User: A tryptophan sits on one helix of this target, a VapC family toxin from Verrucomicrobiota. How does the starting minibinder meet it?

Target: MTVVLDTNAYSEWVRDGLWAEEIETATLLVIPAPVLGELRDGFLKGTRAAMNEKVLSALLESTMVAVASIGESTTHHYARFKNELRKMGKPIPTNDIWIAAIAHEVGGILLTSDAHFKYLPQVKTKLR

Starting binder: MTREEKIERIKERSESLPGGLSPEEAEEALDEFLEEIGDDPDDSDFDLPLQVFIFRRKREKRAR

The two are predicted to dock like this:
């Protein structure tokens, strides 16, 4: 089972242990590159940037943890999703569309607290 | 936090599937953790890295 984290799911897991069961049972844990960008932006705004970066870096070095980049094929999913959302009148933040495109491309289950992902039913999600 | 409180926190975070840690395993995990992050962390410096440490430790133990 491949599990994909959005930005809030990572933070909730690290701080509170939320999602621990889903993450622990995953055979592959995937962090989308846009999520890394959002996390690091947040680290730089706070007062614990070095520790937060150390924690994230240690996770990324773990076995069966992978970063998923935006590739050429990812752009097709992105464009399709963005057009579908526009036709529904349900725009969502651009990074969320990239996160959805990546989650779909890797065939993973996206862990999220954001109900916006329901507008893209082809993206497997676990909503809390 | 006292040493006992730190051990309890490790046990709480380890209750996720599969399994948990025995009291002896929790003490061992604490000693390993403190070696990584430094002796005598404040509460935030203890809690921030803890979840990822437990995740890494469990995967390393499965891999043997």
């Amino acid at each position: 089972m491949t599990v994909v984290l959005d930005t809030n799911a990572y933070s909730e897991w690290v701080r509170d242990g939320l999602w621990a069961e889903e993450i622990e049972t995953a055979t592959l844990l995937v962090i989308p590159a846009p999520v890394l960008g959002e996390l690091r932006d947040g680290f730089l705004k706070g007062t614990r940037a070095a520790m937060n970066e150390k924690v994230l870096s240690a996770l990324l070095e773990s076995t069966m943890v992978a970063v998923a980049s935006i590739g050429e094929s990812t752009t097709h999913h992105y464009a399709r999703f963005k057009n579908e959302l526009r036709k529904m009148g349900k725009p969502i933040p651009t990074n969320d569309i990239w996160i959805a495109a990546i989650a779909h491309e890797v065939g993973g289950i996206l862990l999220t607290s954001d109900a916006h992902f329901k507008y893209l039913p082809q993206v497997k999600t676990k909503l809390r | 936090m006292t040493r006992e409180e730190k051990i309890e926190r490790i046990k709480e975070r380890s209750e996720s599937l599969p399994g948990g840690l025995s009291p002896e395993e929790a003490e061992e995990a604490l000693d390993e953790f403190l070696e990584e992050i430094g002796d005598d962390p404040d509460d935030s410096d203890f809690d921030l890295p803890l979840q990822v440490f437990i995740f890494r430790r469990k995967r390393e133990k499965r891999a043997r």

Expert: Binder Q51, V52 and F55, on the third helix, lie against that tryptophan, target W13. Nearby, the target offers nonpolar I23, M51, V55, L59 and V65, with charged E24 and R48. The structures and binding changes here are all computed, and none comes from measurement. Each variant alters the reference, meaning the best binder so far.

User: What does S16N+S44E+Q51M+K58R do?

Expert: It gives a predicted loss. Binder loop residue S16 touches target A20 and hydrogen-bonds to E24, whereas asparagine makes no lasting contact. Methionine at binder 51 adds target G17, and arginine at 58 keeps the E24 salt bridge. The missing loop contacts may be responsible.

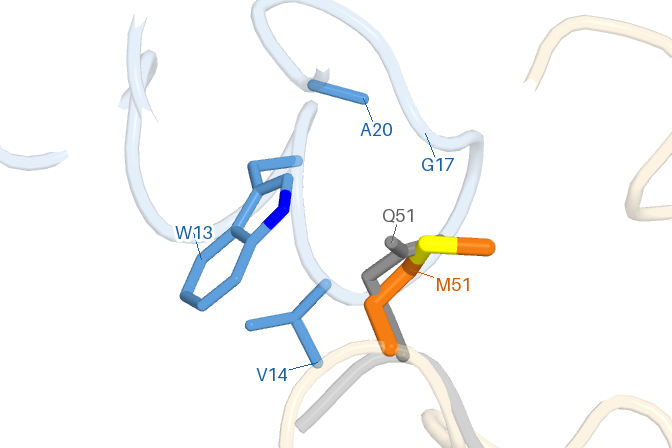
Q51M, with the old side chain gray, the new one orange, and target W13, V14, G17 and A20 blue. Each close-up shows one of several predicted models, with close polar atoms joined by dashes; a bond that most other predictions lack is treated as absent in the text.

User: And R13E+D45V+L48M+R56Q?

Expert: The predicted loss is large, and the binder cannot be placed reliably. In the reference, binder D45 pairs with target R48, and binder R13 hydrogen-bonds to the backbone of target R15. Valine cannot form that salt bridge, and glutamate lacks arginine's hydrogen-bond donors, so either might contribute.

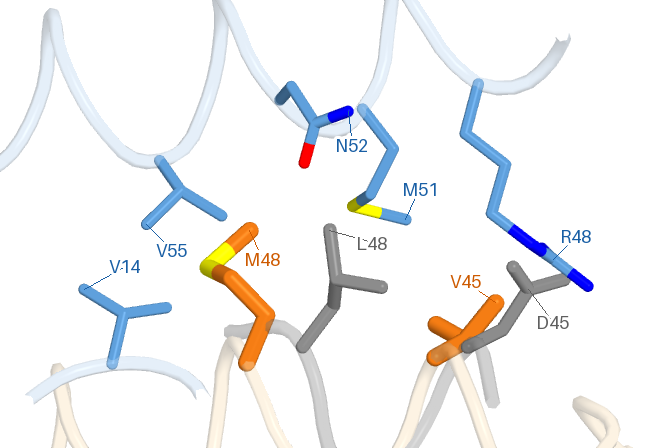
L48M and D45V, overlaid on the earlier pose, near target R48 and M51.

User: How about D45E+V52L+F55L+R59L?

Expert: Again a large predicted loss, with no trustworthy pose. Binder V52 and F55 normally cover the nonpolar patch around target W13 and L59. Leucines keep the greasy character but change the shape, and leucine at binder 59 cannot replace arginine's hydrogen bonds to the target backbone.

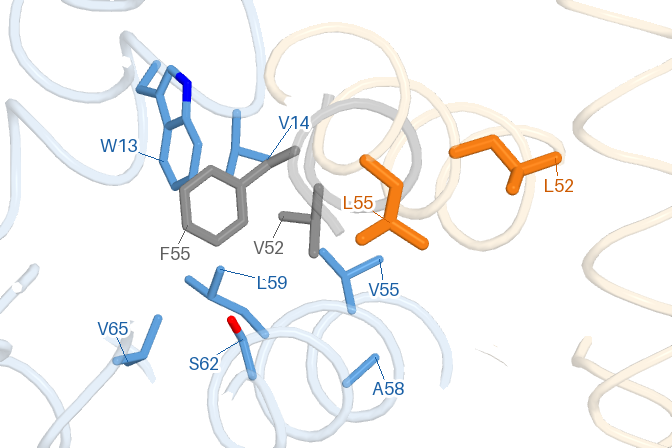
F55L and V52L near target W13, V55, L59 and V65.

User: What happens with R13M+R59Q?

Expert: A large predicted loss follows, and the placement is uncertain. Both arginines bond to the target backbone, R13 at R15 and R59 at I23 and A26. Their reach or charge may help position the binder, though their effects cannot be separated.

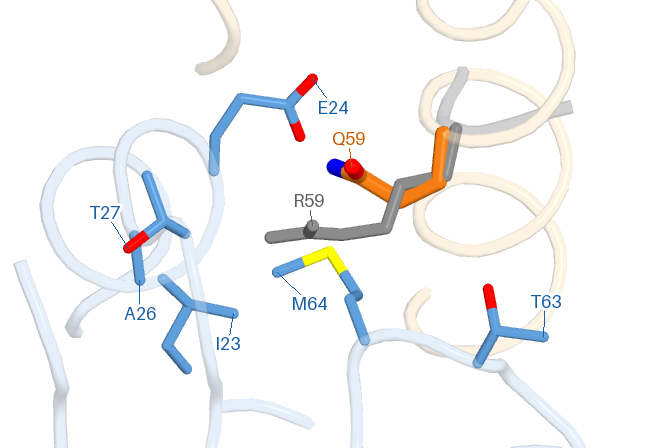
R59Q near target I23, E24 and A26.

User: What about S44E+P49L?

Expert: This pair brings a large predicted loss and no dependable pose. Binder S44 only grazes target R48, while P49 rests on target M51. Replacing the compact, rigid proline could disturb the early part of the third helix.

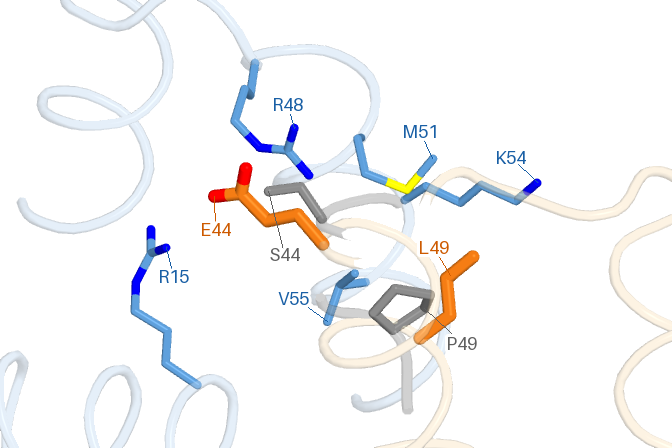
P49L and S44E near target R48 and M51.

User: How does E36N+L48K fare?

Expert: The predicted loss is large, with the binding geometry unresolved. Binder E36 hardly reaches target K54, but L48 lies against target R48 and M51. Lysine would put a positive charge beside that arginine, plausibly causing repulsion.

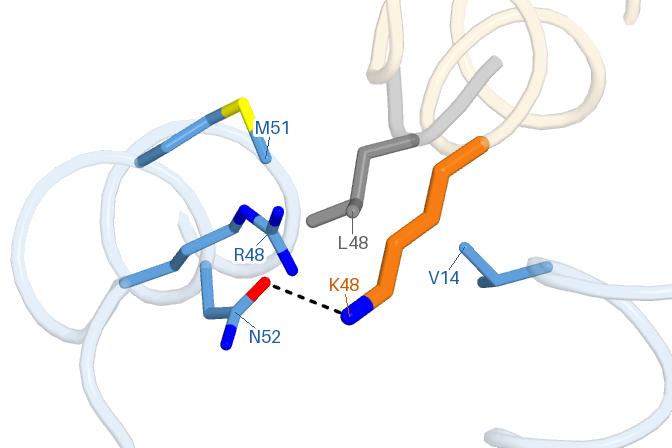
L48K near target R48 and M51.

User: And I7V+I37Y+D47L+K58R?

Expert: That is a predicted gain, and it becomes the reference. On the binder's second helix, Y37 reaches target K54, which isoleucine does not steadily touch; an aromatic ring suits lysine's long carbon chain. Binder R58 preserves the packing and salt bridge with target E24, while V7 and L47 make no stable target contact. The tyrosine may help, but its share is unknown.

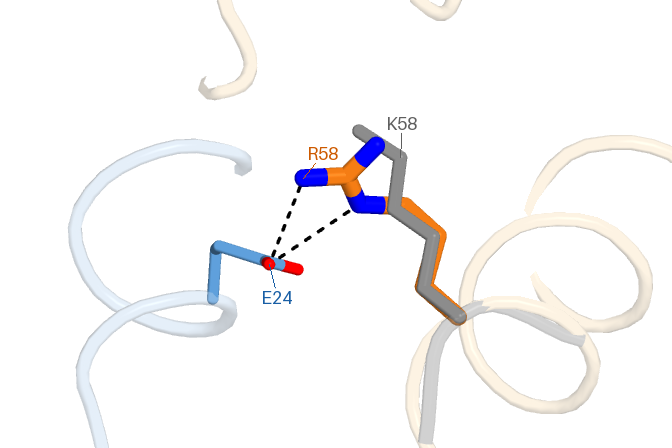
K58R beside target E24.

User: What comes of K11A+P23E+L30F+V52D?

Expert: A large predicted loss, without a credible pose. Of these positions, only binder V52 steadily touches the target, at W13, V55 and L59. Burying aspartate's charge among those nonpolar groups is the likeliest problem.

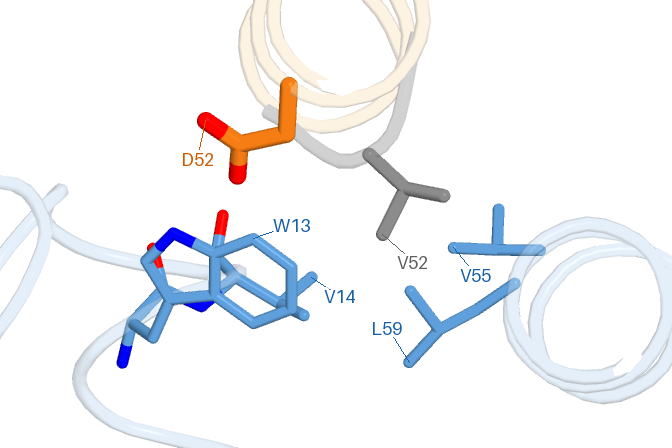
V52D near target W13, V55 and L59.

User: What about D45W+L48F+Q51M+F55M?

Expert: The model cannot settle on a placement, and the predicted loss is large. Bulky rings at binder 45 and 48 could crowd target M51, while methionine at 55 removes the ring that meets target W13, I23 and L59.

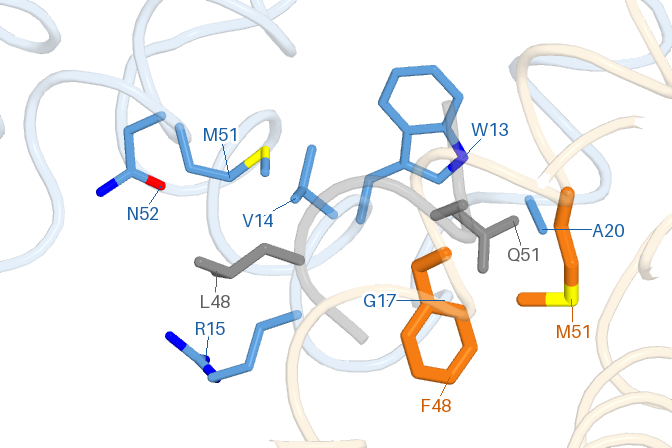
L48F and Q51M, overlaid on the earlier pose, near target W13, V14 and M51.

User: And E36Y+F55W?

Expert: Here too the predicted loss is large. Binder Y36 only brushes the target. W55 adds target S62 and M64 but leaves L29, and binder R56 gains a salt bridge to target E61. Meanwhile, binder R58 loses its packing on target E24, and R62 its hydrogen bond to that residue's backbone. The bigger ring may shift the helix, trading old contacts for new.

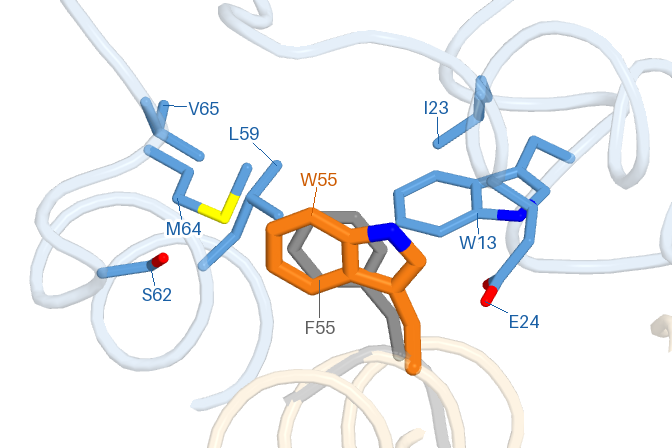
F55W among target W13, I23, L59, S62, M64 and V65.

User: How does P18S+E36K+L48F+Q51H turn out?

Expert: It shows a large predicted loss and no reliable pose. Binder L48 and Q51 ordinarily lie against target M51 and W13, respectively, where rigid rings may fit poorly. Lysine at binder 36 also brings like charge near target K54.

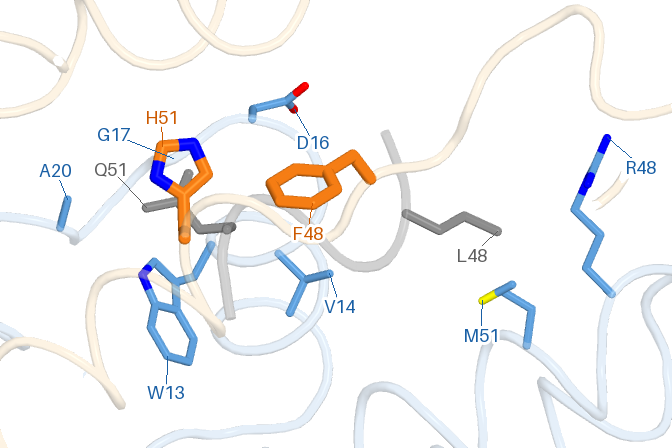
Q51H and L48F near target W13, V14, R48 and M51.

User: What does F55Y+E60R do?

Expert: It yields a predicted gain and takes over as the reference. Binder Y55 keeps phenylalanine's contacts with target W13, I23, L59 and V65, though not L29. Neither residue at binder 60 steadily touches the target. Tyrosine preserves the six-membered ring, but the contacts do not explain the improvement.

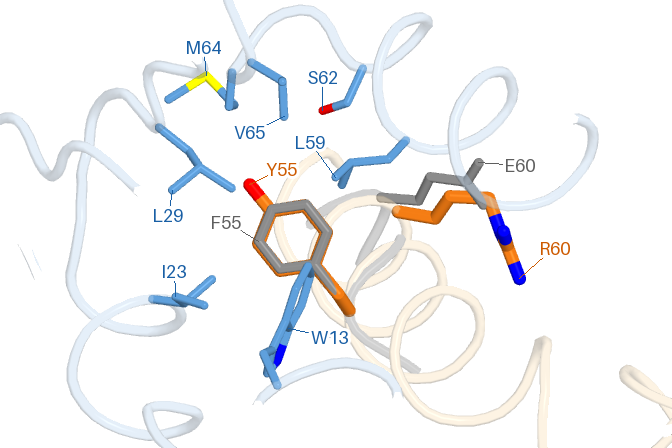
F55Y and E60R, with target W13, I23, L59 and V65.

User: And R13Q+L17F+Y37I+Y55H?

Expert: The result is a large predicted loss, with the pose in doubt. The substitutions remove the tyrosine on target K54 and the arginine on target R15, and enlarge a loop residue lying against target A20 and E24. Histidine, smaller and more polar than tyrosine, may also cover target W13 less well.

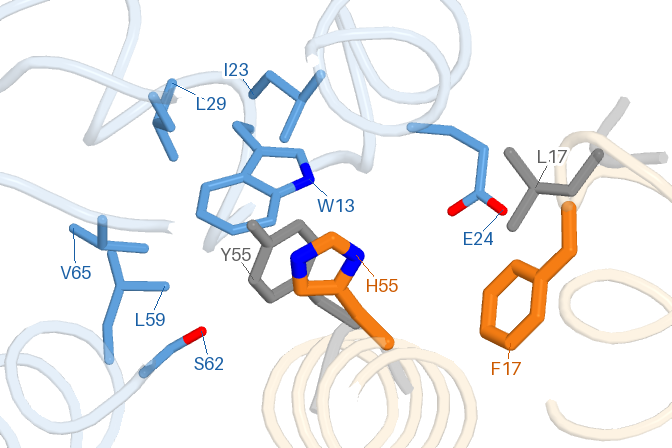
Y55H and L17F, overlaid on the earlier pose, near target W13, I23, E24 and L59.

User: What about S44E+R59K?

Expert: Predicted binding is essentially unchanged, so the reference stays. Binder E44 replaces serine's hydrogen bond to target R48 with a salt bridge. K59 bonds to the backbone of target E24 instead of A26 and gives up M64. Both may be tolerated, or their effects may cancel.

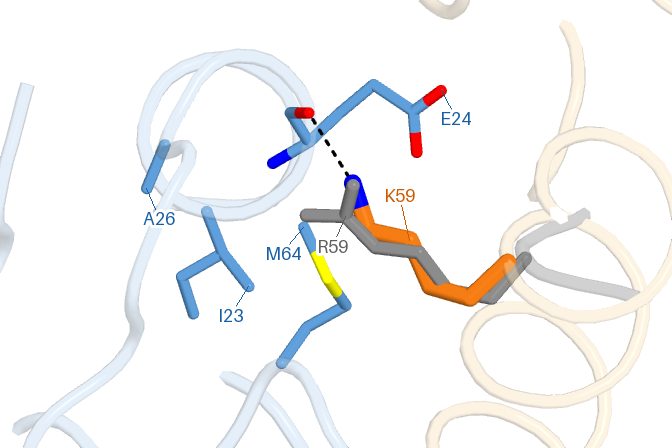
R59K near target E24, A26 and M64.

User: How does D45A+V52F do?

Expert: A large loss is predicted, and no convincing pose emerges. Alanine removes the salt bridge to target R48, and phenylalanine may be too big for valine's place among target W13, V55 and L59.

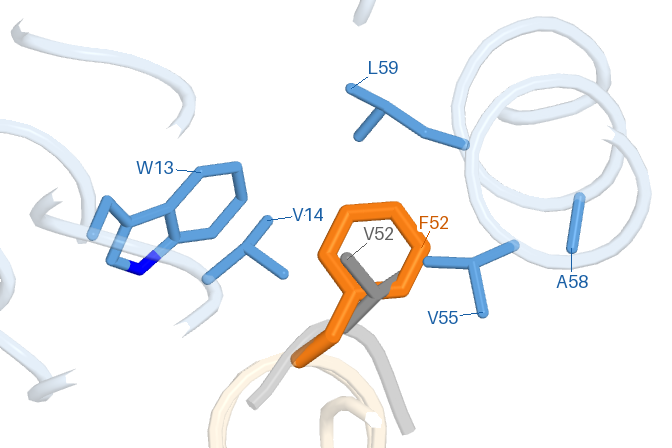
V52F near target W13, V55 and L59.

User: And L17P+R58Y?

Expert: This one is a predicted loss. Binder L17 rests on target A20 and E24, but proline only skims E21 and E24. Binder Y58 still touches target E24 but cannot form a salt bridge, and R62 loses its own. A weaker hold around that glutamate is a reasonable explanation.

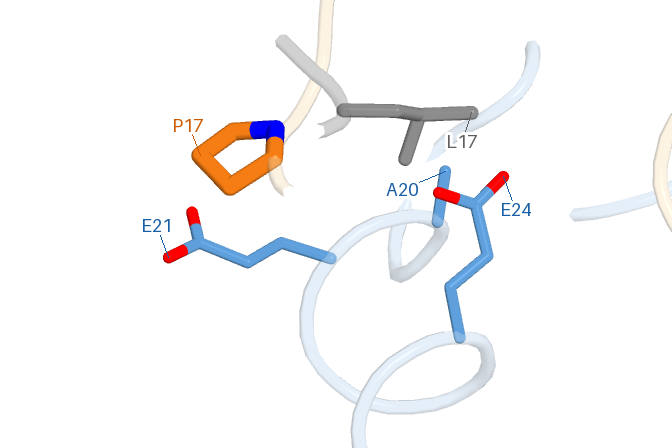
L17P near target A20, E21 and E24.

User: What about R13Y+P18N+L48I+R62F?

Expert: It produces a large predicted loss. Binder I48 keeps leucine's contacts with target R48 and M51. However, Y13 loses the hydrogen bond to target R15, and neither N18 nor F62 keeps hold of target E24, so these substitutions seem likelier causes.

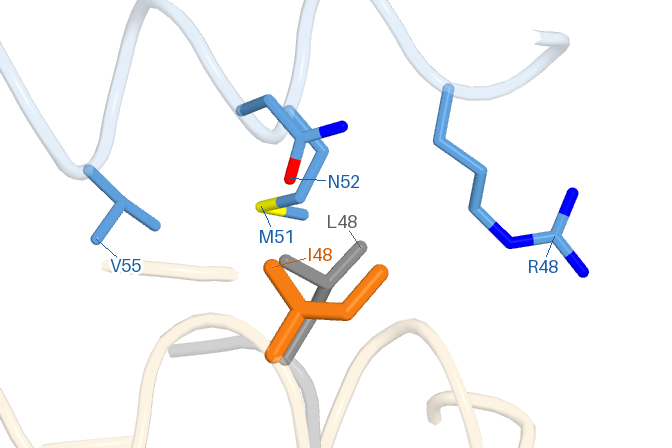
L48I near target R48 and M51.

User: Which design comes out best overall?

Expert: The one carrying I7V+I37Y+D47L+K58R and F55Y+E60R. It has a large predicted gain over the start and a confidently modelled interface.

Final binder: MTREEKVERIKERSESLPGGLSPEEAEEALDEFLEEYGDDPDDSDFLLPLQVFIYRRRRRKRAR

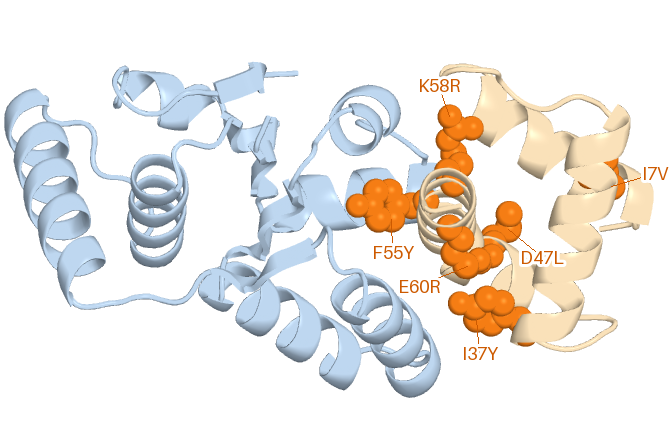
The final complex, with the target pale blue, the binder pale orange, and side chains that differ from the start as orange spheres.

User: So what does this target want from a binder?

Expert: Since the substitutions come in groups, these preferences are inferred. The predictions favor a helix across the nonpolar patch at target W13, with compact valine at binder 52, tyrosine or phenylalanine at 55, and glutamine at 51. Binder L48 and P49 cover target M51, and Y37 meets target K54.

Around that core, they favor complementary charges: binder D45 for target R48, and positive side chains at 58 and 62 for target E24, supported by loop residue L17. Binder R13 and R59 supply hydrogen bonds to the target backbone, with lysine possibly acceptable at 59.

They disfavor charge or extra bulk at binder 52, lysine or phenylalanine at 48, a much larger, smaller or nonaromatic side chain at 55, and giving up the contacts around target E24.